# Fitting a helical minibinder to an XRE family regulator

The site on this XRE family transcriptional regulator from Bacteroidota posed a mixed chemical problem. Its largely helical surface offered arginines and glutamines, which are costly to strip of water, alongside methionine, alanine, isoleucine and tyrosine, which invite nonpolar packing. An 81-residue minibinder had to meet both kinds of surface at once.

Target sequence, possibly a single domain of the protein: MKTPIKRICIYPKDIERITGKSYRQSARMLQAIKKSLNKLENELVTIEEFCQYAGLKIEQVEPLIFG

Starting binder: SAFVRRLARRARRRLLRRYPEEAHIVEAYVALGTNDMLEIVEEMAAAGASEAEIRRAVRRELRRIIEETHWLVRGYRRLQQ

Predicted starting complex, target first:
């Protein structure tokens, strides 16, 4: 049984852990994902939204979401 | 930097040719990437890096931007299905 997700939103630091990319690359990618989802600059991207966009399974991503 | 803008313009043109239906993705990402490449130039120059070192870093970042653009277009297409 997995513990519930502590956070529901994804940030550049999480994308760094997931992809191995630098913070600069990760922040740039997150901004682009927001625009692709028709979000405003200050709106948040959920873990579910990121996974759907990236074609990743949520269980692959959840263990990397901390801090 | 004229070097950054020239490289970005060339990459933008090639990516738009490749992805005519996702031009809005390409335009947005190349613009974001161009700003980041300009920041790299400023940061490296302030740190005393040579022009050759700066140009290599810019080319490396541009390659990453191109690879990321391919990824972003694939993600966008997934959302449309």
């Amino acid at each position: 049984m997995k513990t519930p997700i502590k956070r529901i939103c994804i940030y550049p630091k999480d994308i760094e852990r997931i992809t191995g990319k630098s913070y600069r690359q990760s922040a740039r990618m997150l901004q682009a994902i927001k625009k692709s989802l028709n979000k405003l600059e200050n709106e948040l991207v959920t873990i579910e939204e990121f996974c759907q966009y990236a074609g990743l399974k949520i269980e692959q991503v959840e263990p990397l979401i901390f801090g | 930097s004229a070097f950054v803008r020239r490289l970005a313009r060339r990459a933008r043109r090639r990516l738009l040719r490749r992805y005519p239906e996702e031009a809005h993705i390409v335009e947005a990402y190349v613009a974001l990437g161009t700003n980041d490449m300009l920041e790299i130039v400023e940061e490296m120059a302030a740190a005393g890096a040579s022009e050759a070192e700066i140009r290599r870093a810019v080319r490396r970042e541009l390659r990453r931007i191109i690879e990321e653009t391919h990824w972003l277009v694939r993600g966008y297409r997934r959302l449309q299905q």

Every structure and binding effect described here was predicted by computation, not measured. Each trial was built on and compared with the reference, meaning the best design up to that point.

## Trial 1: G75->A

With G75->A, predicted binding came out far weaker than for the reference. G75, in binder helix 3, had only grazed target Y53, and the alanine variant could not be placed reliably. The interface as it was then packed may not have accommodated the added methyl group.

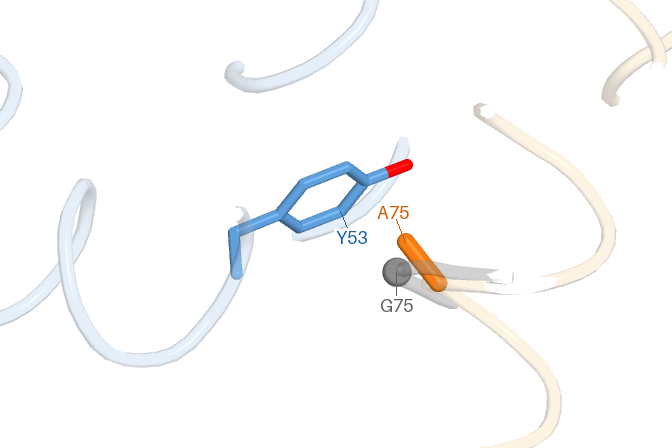
G75->A beside target Y53, with the old residue in gray, the new one in orange and the target in blue. These views use one predicted model apiece and draw its polar contacts as dashes; the text counts only contacts that most of the models share.

## Trial 2: D36->Q

Carrying D36->Q, the binder was severely impaired in modelled binding. D36, in binder helix 2, had rested against target R24 and formed a salt bridge with target R28. The variant had no convincing bound arrangement. Glutamine is longer and neutral, so it probably served these arginines less well than a compact carboxylate.

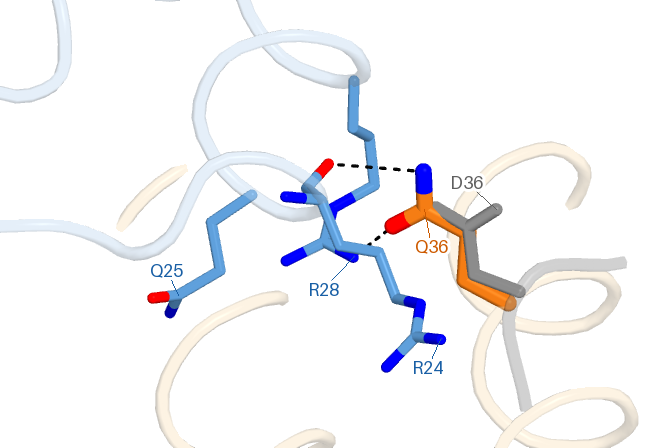
D36->Q with target R24, Q25 and R28.

## Trial 3: L79->Q

With L79->Q applied, binding was predicted to be reduced. The helix 3 leucine had lain against target Q52 and Y53, whereas glutamine met target L37 and Y53. Elsewhere, binder I25 reached target S36, and binder R64 left target Q25. A polar amide was perhaps a poorer cover than leucine for the tyrosine's surroundings.

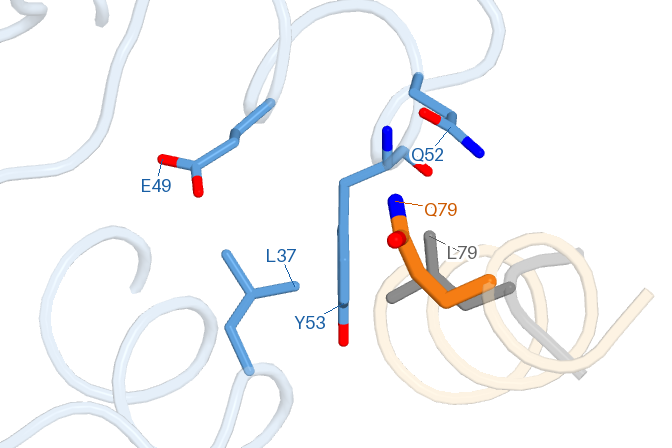
L79->Q with target L37, E49, Q52 and Y53.

## Trial 4: E43->Q

With E43->Q, the modelled complex seemed more loosely bound. The salt bridge from this helix 2 position to target R24 became a hydrogen bond. Because glutamine has nearly the shape of glutamate and kept the same partner, the missing charge was the likely cause.

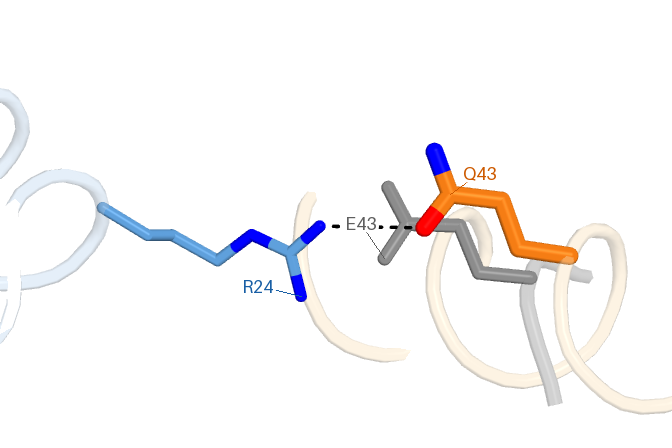
E43->Q beside target R24.

## Trial 5: R78->Y

With R78->Y, computed binding came out much weaker than for the reference. The arginine, near the end of helix 3, had hydrogen-bonded to the backbone of target Y53 and leaned on target G55. No dependable placement emerged with tyrosine, whose rigid ring probably could not deliver a donor to that backbone as flexible arginine had.

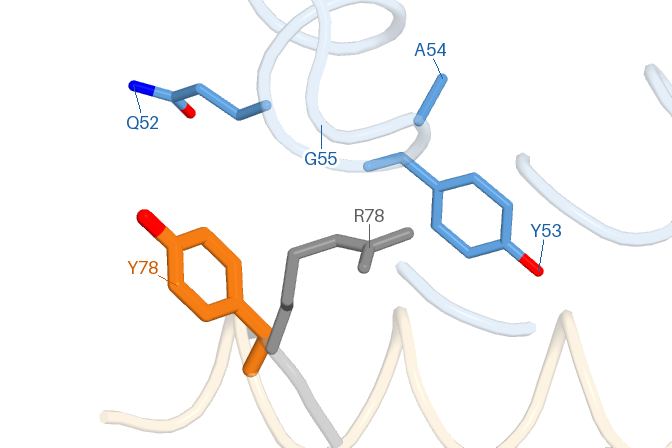
R78->Y with target Q52, Y53, A54 and G55.

## Trial 6: E61->R

Carrying E61->R, the binder was predicted to bind far less well. E61, in helix 3, had formed a salt bridge with target R28, and the variant's position on the target was uncertain. Reversing the charge presumably turned an attraction into a repulsion.

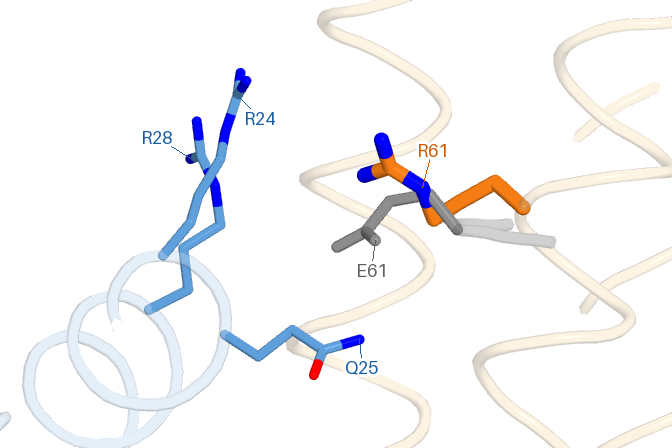
E61->R with target R24, Q25 and R28.

## Trial 7: L72->W

With L72->W applied, expected binding was sharply reduced. Binder L72, in helix 3, had sat against target A32 and Y53, with a backbone hydrogen bond to the latter. The variant lacked a trustworthy docking geometry, suggesting that the fused rings of tryptophan were too bulky or awkwardly shaped for this spot.

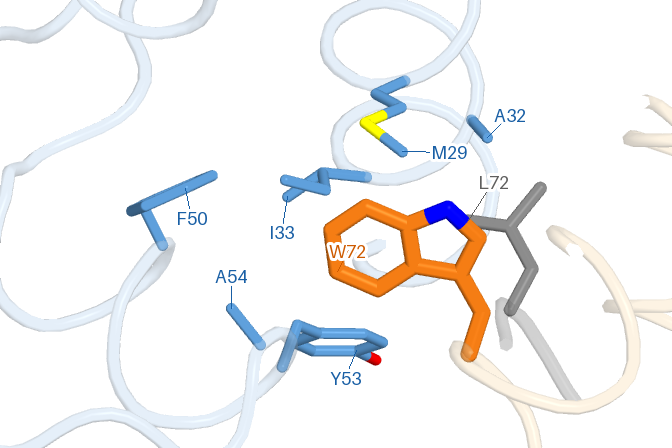
L72->W with target M29, A32, I33, F50, Y53 and A54.

## Trial 8: G75->W

With G75->W, the computed complex seemed far more loosely bound. Glycine had brushed target Y53, but tryptophan yielded no clear binding mode. So large a side chain probably held helix 3 away from the target.

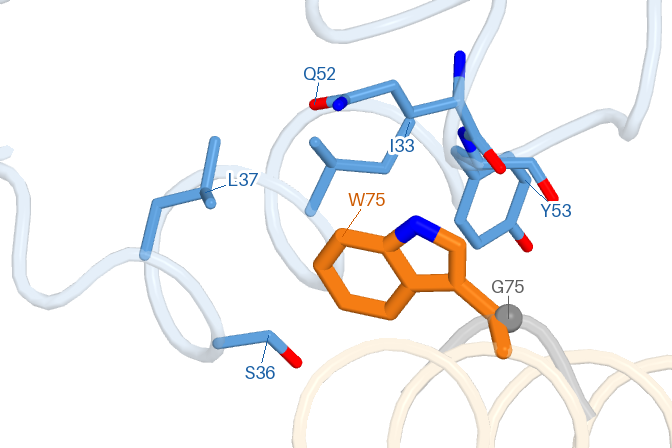
G75->W with target I33, S36, L37, Q52 and Y53.

## Trial 9: W71->L

With W71->L, predicted binding came out much weaker. From helix 3, the indole had spread across target M29, I33, Y53 and A54, and without it the binder could not be positioned with confidence. Leucine is also hydrophobic, but likely lacked the breadth to span this patch. The starting design remained the reference.

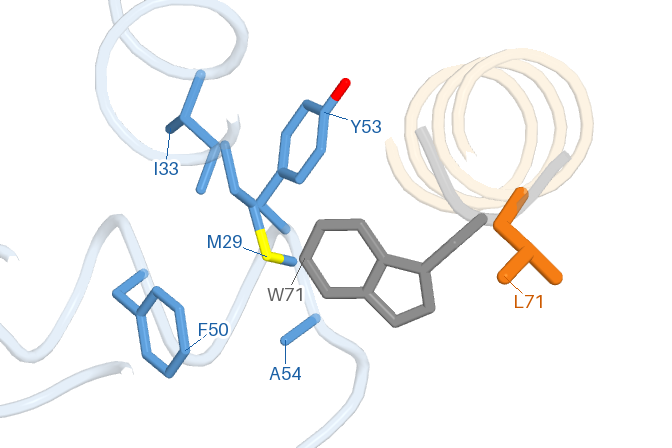
W71->L with target M29, I33, F50, Y53 and A54.

## Trial 10: R64->N, I65->V and L72->F

Carrying R64->N, I65->V and L72->F together, the binder was improved in predicted binding. All three lay in helix 3. N64 kept the arginine's contact with target Q25, while V65 only skimmed target R28, against which isoleucine had packed. F72 retained target A32 and Y53 and added target I33 and S36, though the backbone hydrogen bond disappeared.

Elsewhere, binder L32 gained target K35. Binder Y29 lost its hydrogen bond to target R28, and binder E68 and W71 lost their packing against target M29 and I33, respectively. A phenyl ring plausibly filled space that leucine left open without the bulk of tryptophan, but no change was tested alone, so the credit belonged to the set. All three were carried into the new reference.

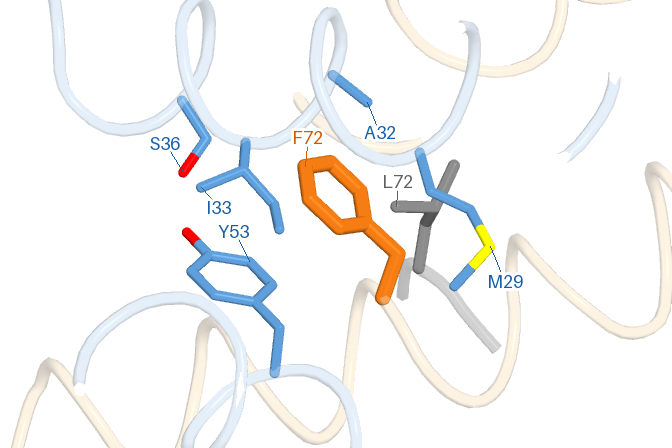
L72->F with target M29, A32, I33, S36 and Y53.

## Trial 11: I40->Q

With I40->Q applied, modelled binding was reduced. The helix 2 isoleucine had pressed against target R24, which glutamine scarcely reached. That arginine also lost its packing with binder D36 and its salt bridge with binder E39. Isoleucine may therefore have supported the arginine's aliphatic stem and held its charged tip near the acids.

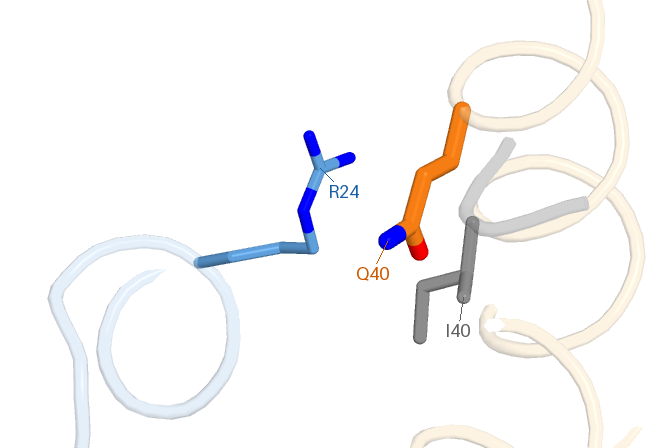
I40->Q beside target R24.

## Trial 12: I40->N

With I40->N, the predicted complex seemed much more loosely bound. Where isoleucine had supported target R24, asparagine gave no reliable structure from which to read contacts. Being polar, shorter than glutamine and less at home in a helix, it was probably a still poorer support.

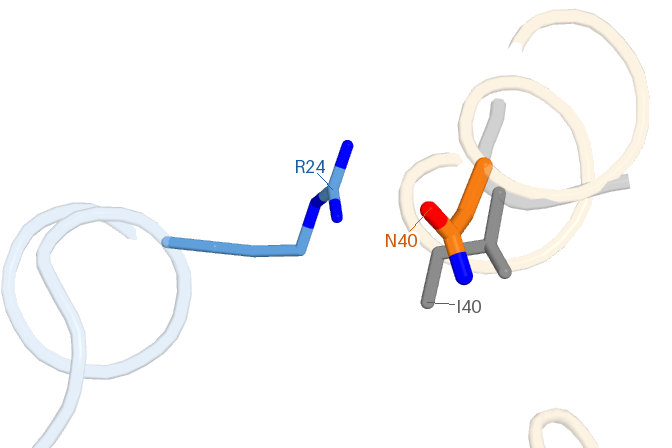
I40->N laid onto the earlier design's pose, beside target R24.

## Trial 13: Y29->Q

With Y29->Q, computed binding came out far weaker than for the reference. The helix 2 tyrosine had covered target R28 and A32, and glutamine made only glancing contact with either. Binder A28, V65 and E68 gained packing against target K35, R28 and M29, respectively, but this did not compensate. The ring's broad face was likely what mattered, since its hydrogen bond to target R28 was already absent in the reference.

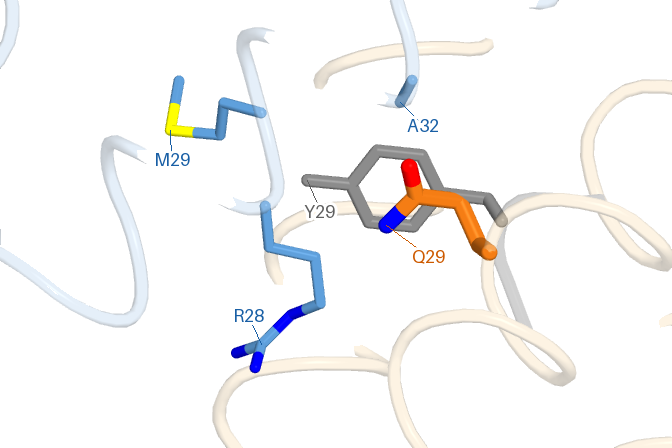
Y29->Q with target R28, M29 and A32.

## Trial 14: V65->D

Carrying V65->D, the binder was greatly impaired in predicted binding. Valine had lightly touched target R28, and the aspartate variant found no well-defined placement. An acid near an arginine can look attractive, but binder D36, E61 and E68 already engaged this one. Another carboxylate may have repelled them or lost water without gaining a partner.

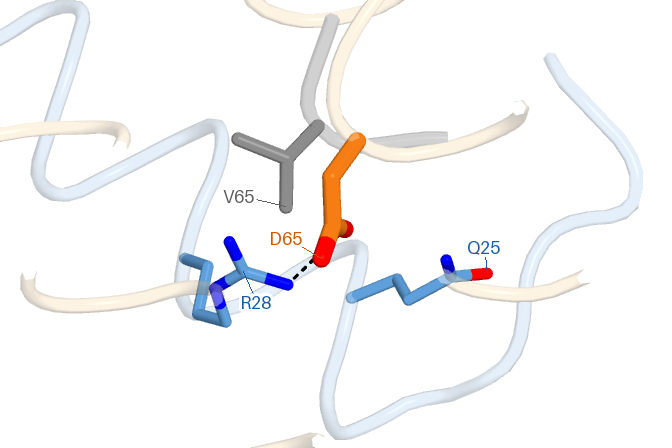
V65->D with target Q25 and R28.

## Trial 15: G75->A

With G75->A applied, binding was predicted to be enhanced. Glycine had hardly reached target Q52 and Y53, whereas alanine settled against that tyrosine, and binder V65 closed onto target R28. The methyl group probably filled a small gap and may have steadied the helix.

The same change had been strongly unfavorable in trial 1, and the backgrounds differed only at binder positions 64, 65 and 72. Those changes had apparently reseated helix 3 so that alanine could fit. A75 was kept in the reference.

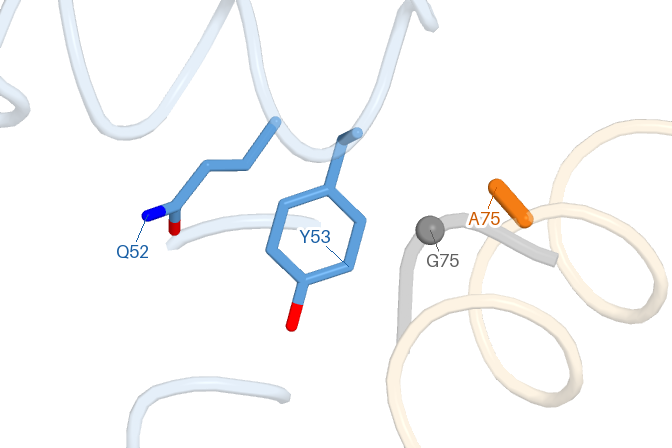
G75->A with target Q52 and Y53.

## Trial 16: R5->Y

With R5->Y, the modelled complex seemed more tightly bound. Neither residue at this helix 1 position made a lasting contact with the target, and the only difference at the interface was that binder L32 lost target A32. The contacts did not explain the gain. Y5 was carried forward.

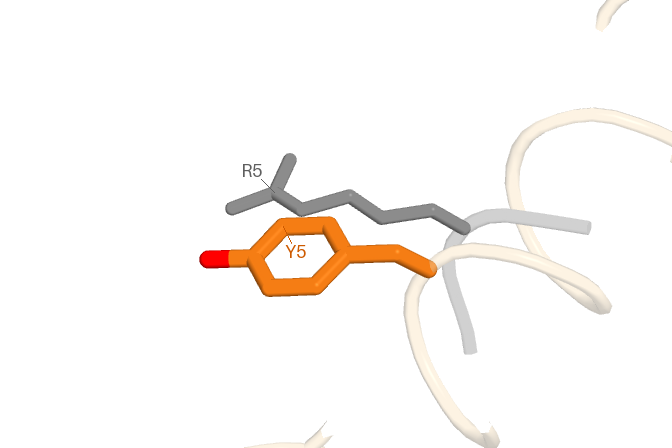
R5->Y, with no target residue near enough to be drawn.

## The design with R5->Y, R64->N, I65->V, L72->F and G75->A

The design from trial 16 was the best overall. Its predicted binding was far better than that of the starting binder, and its interface was modelled with confidence.

Final binder: SAFVYRLARRARRRLLRRYPEEAHIVEAYVALGTNDMLEIVEEMAAAGASEAEIRRAVRRELRNVIEETHWFVRAYRRLQQ

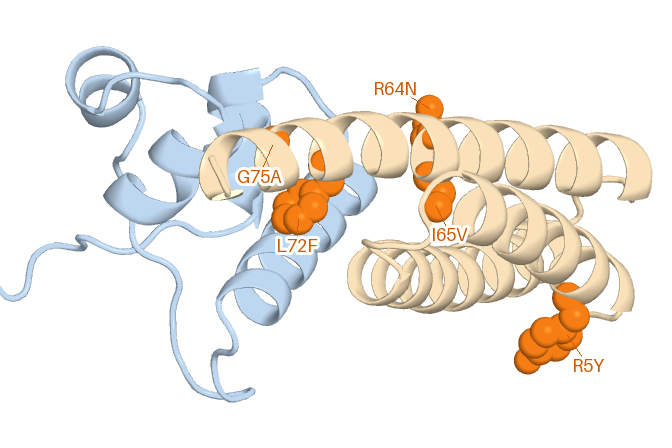
The final complex, with the target in pale blue, the binder in pale orange and the side chains that differ from the start as orange spheres.

## What this target wants from a binder

Around the target's arginines, the predictions favored acids backed by nonpolar support. Binder E39 and E43 paired with target R24, with I40 packed alongside. Binder D36, E61 and E68 paired with target R28, flanked by aromatic Y29 and aliphatic L32 and V65. Binder N64 and E68 also met target Q25.

Over the target's nonpolar patch, from M29, A32 and I33 across to Y53 and A54, they favored carefully graded sizes on the binder: a broad tryptophan at 71, phenylalanine at 72 in company with N64 and V65, alanine at 75 once that trio was present, and leucine at 79. Binder R78 supplied hydrogen bonds to the backbone of target Q52 and Y53.

The predictions argued against neutralizing binder D36 or E43, reversing the charge at 61, or adding an acid at 65. They also disfavored amides at 29, 40 and 79, tryptophan at 72 or 75, leucine at 71 and tyrosine at 78. A small change rejected in one background could still be favored after nearby packing had shifted.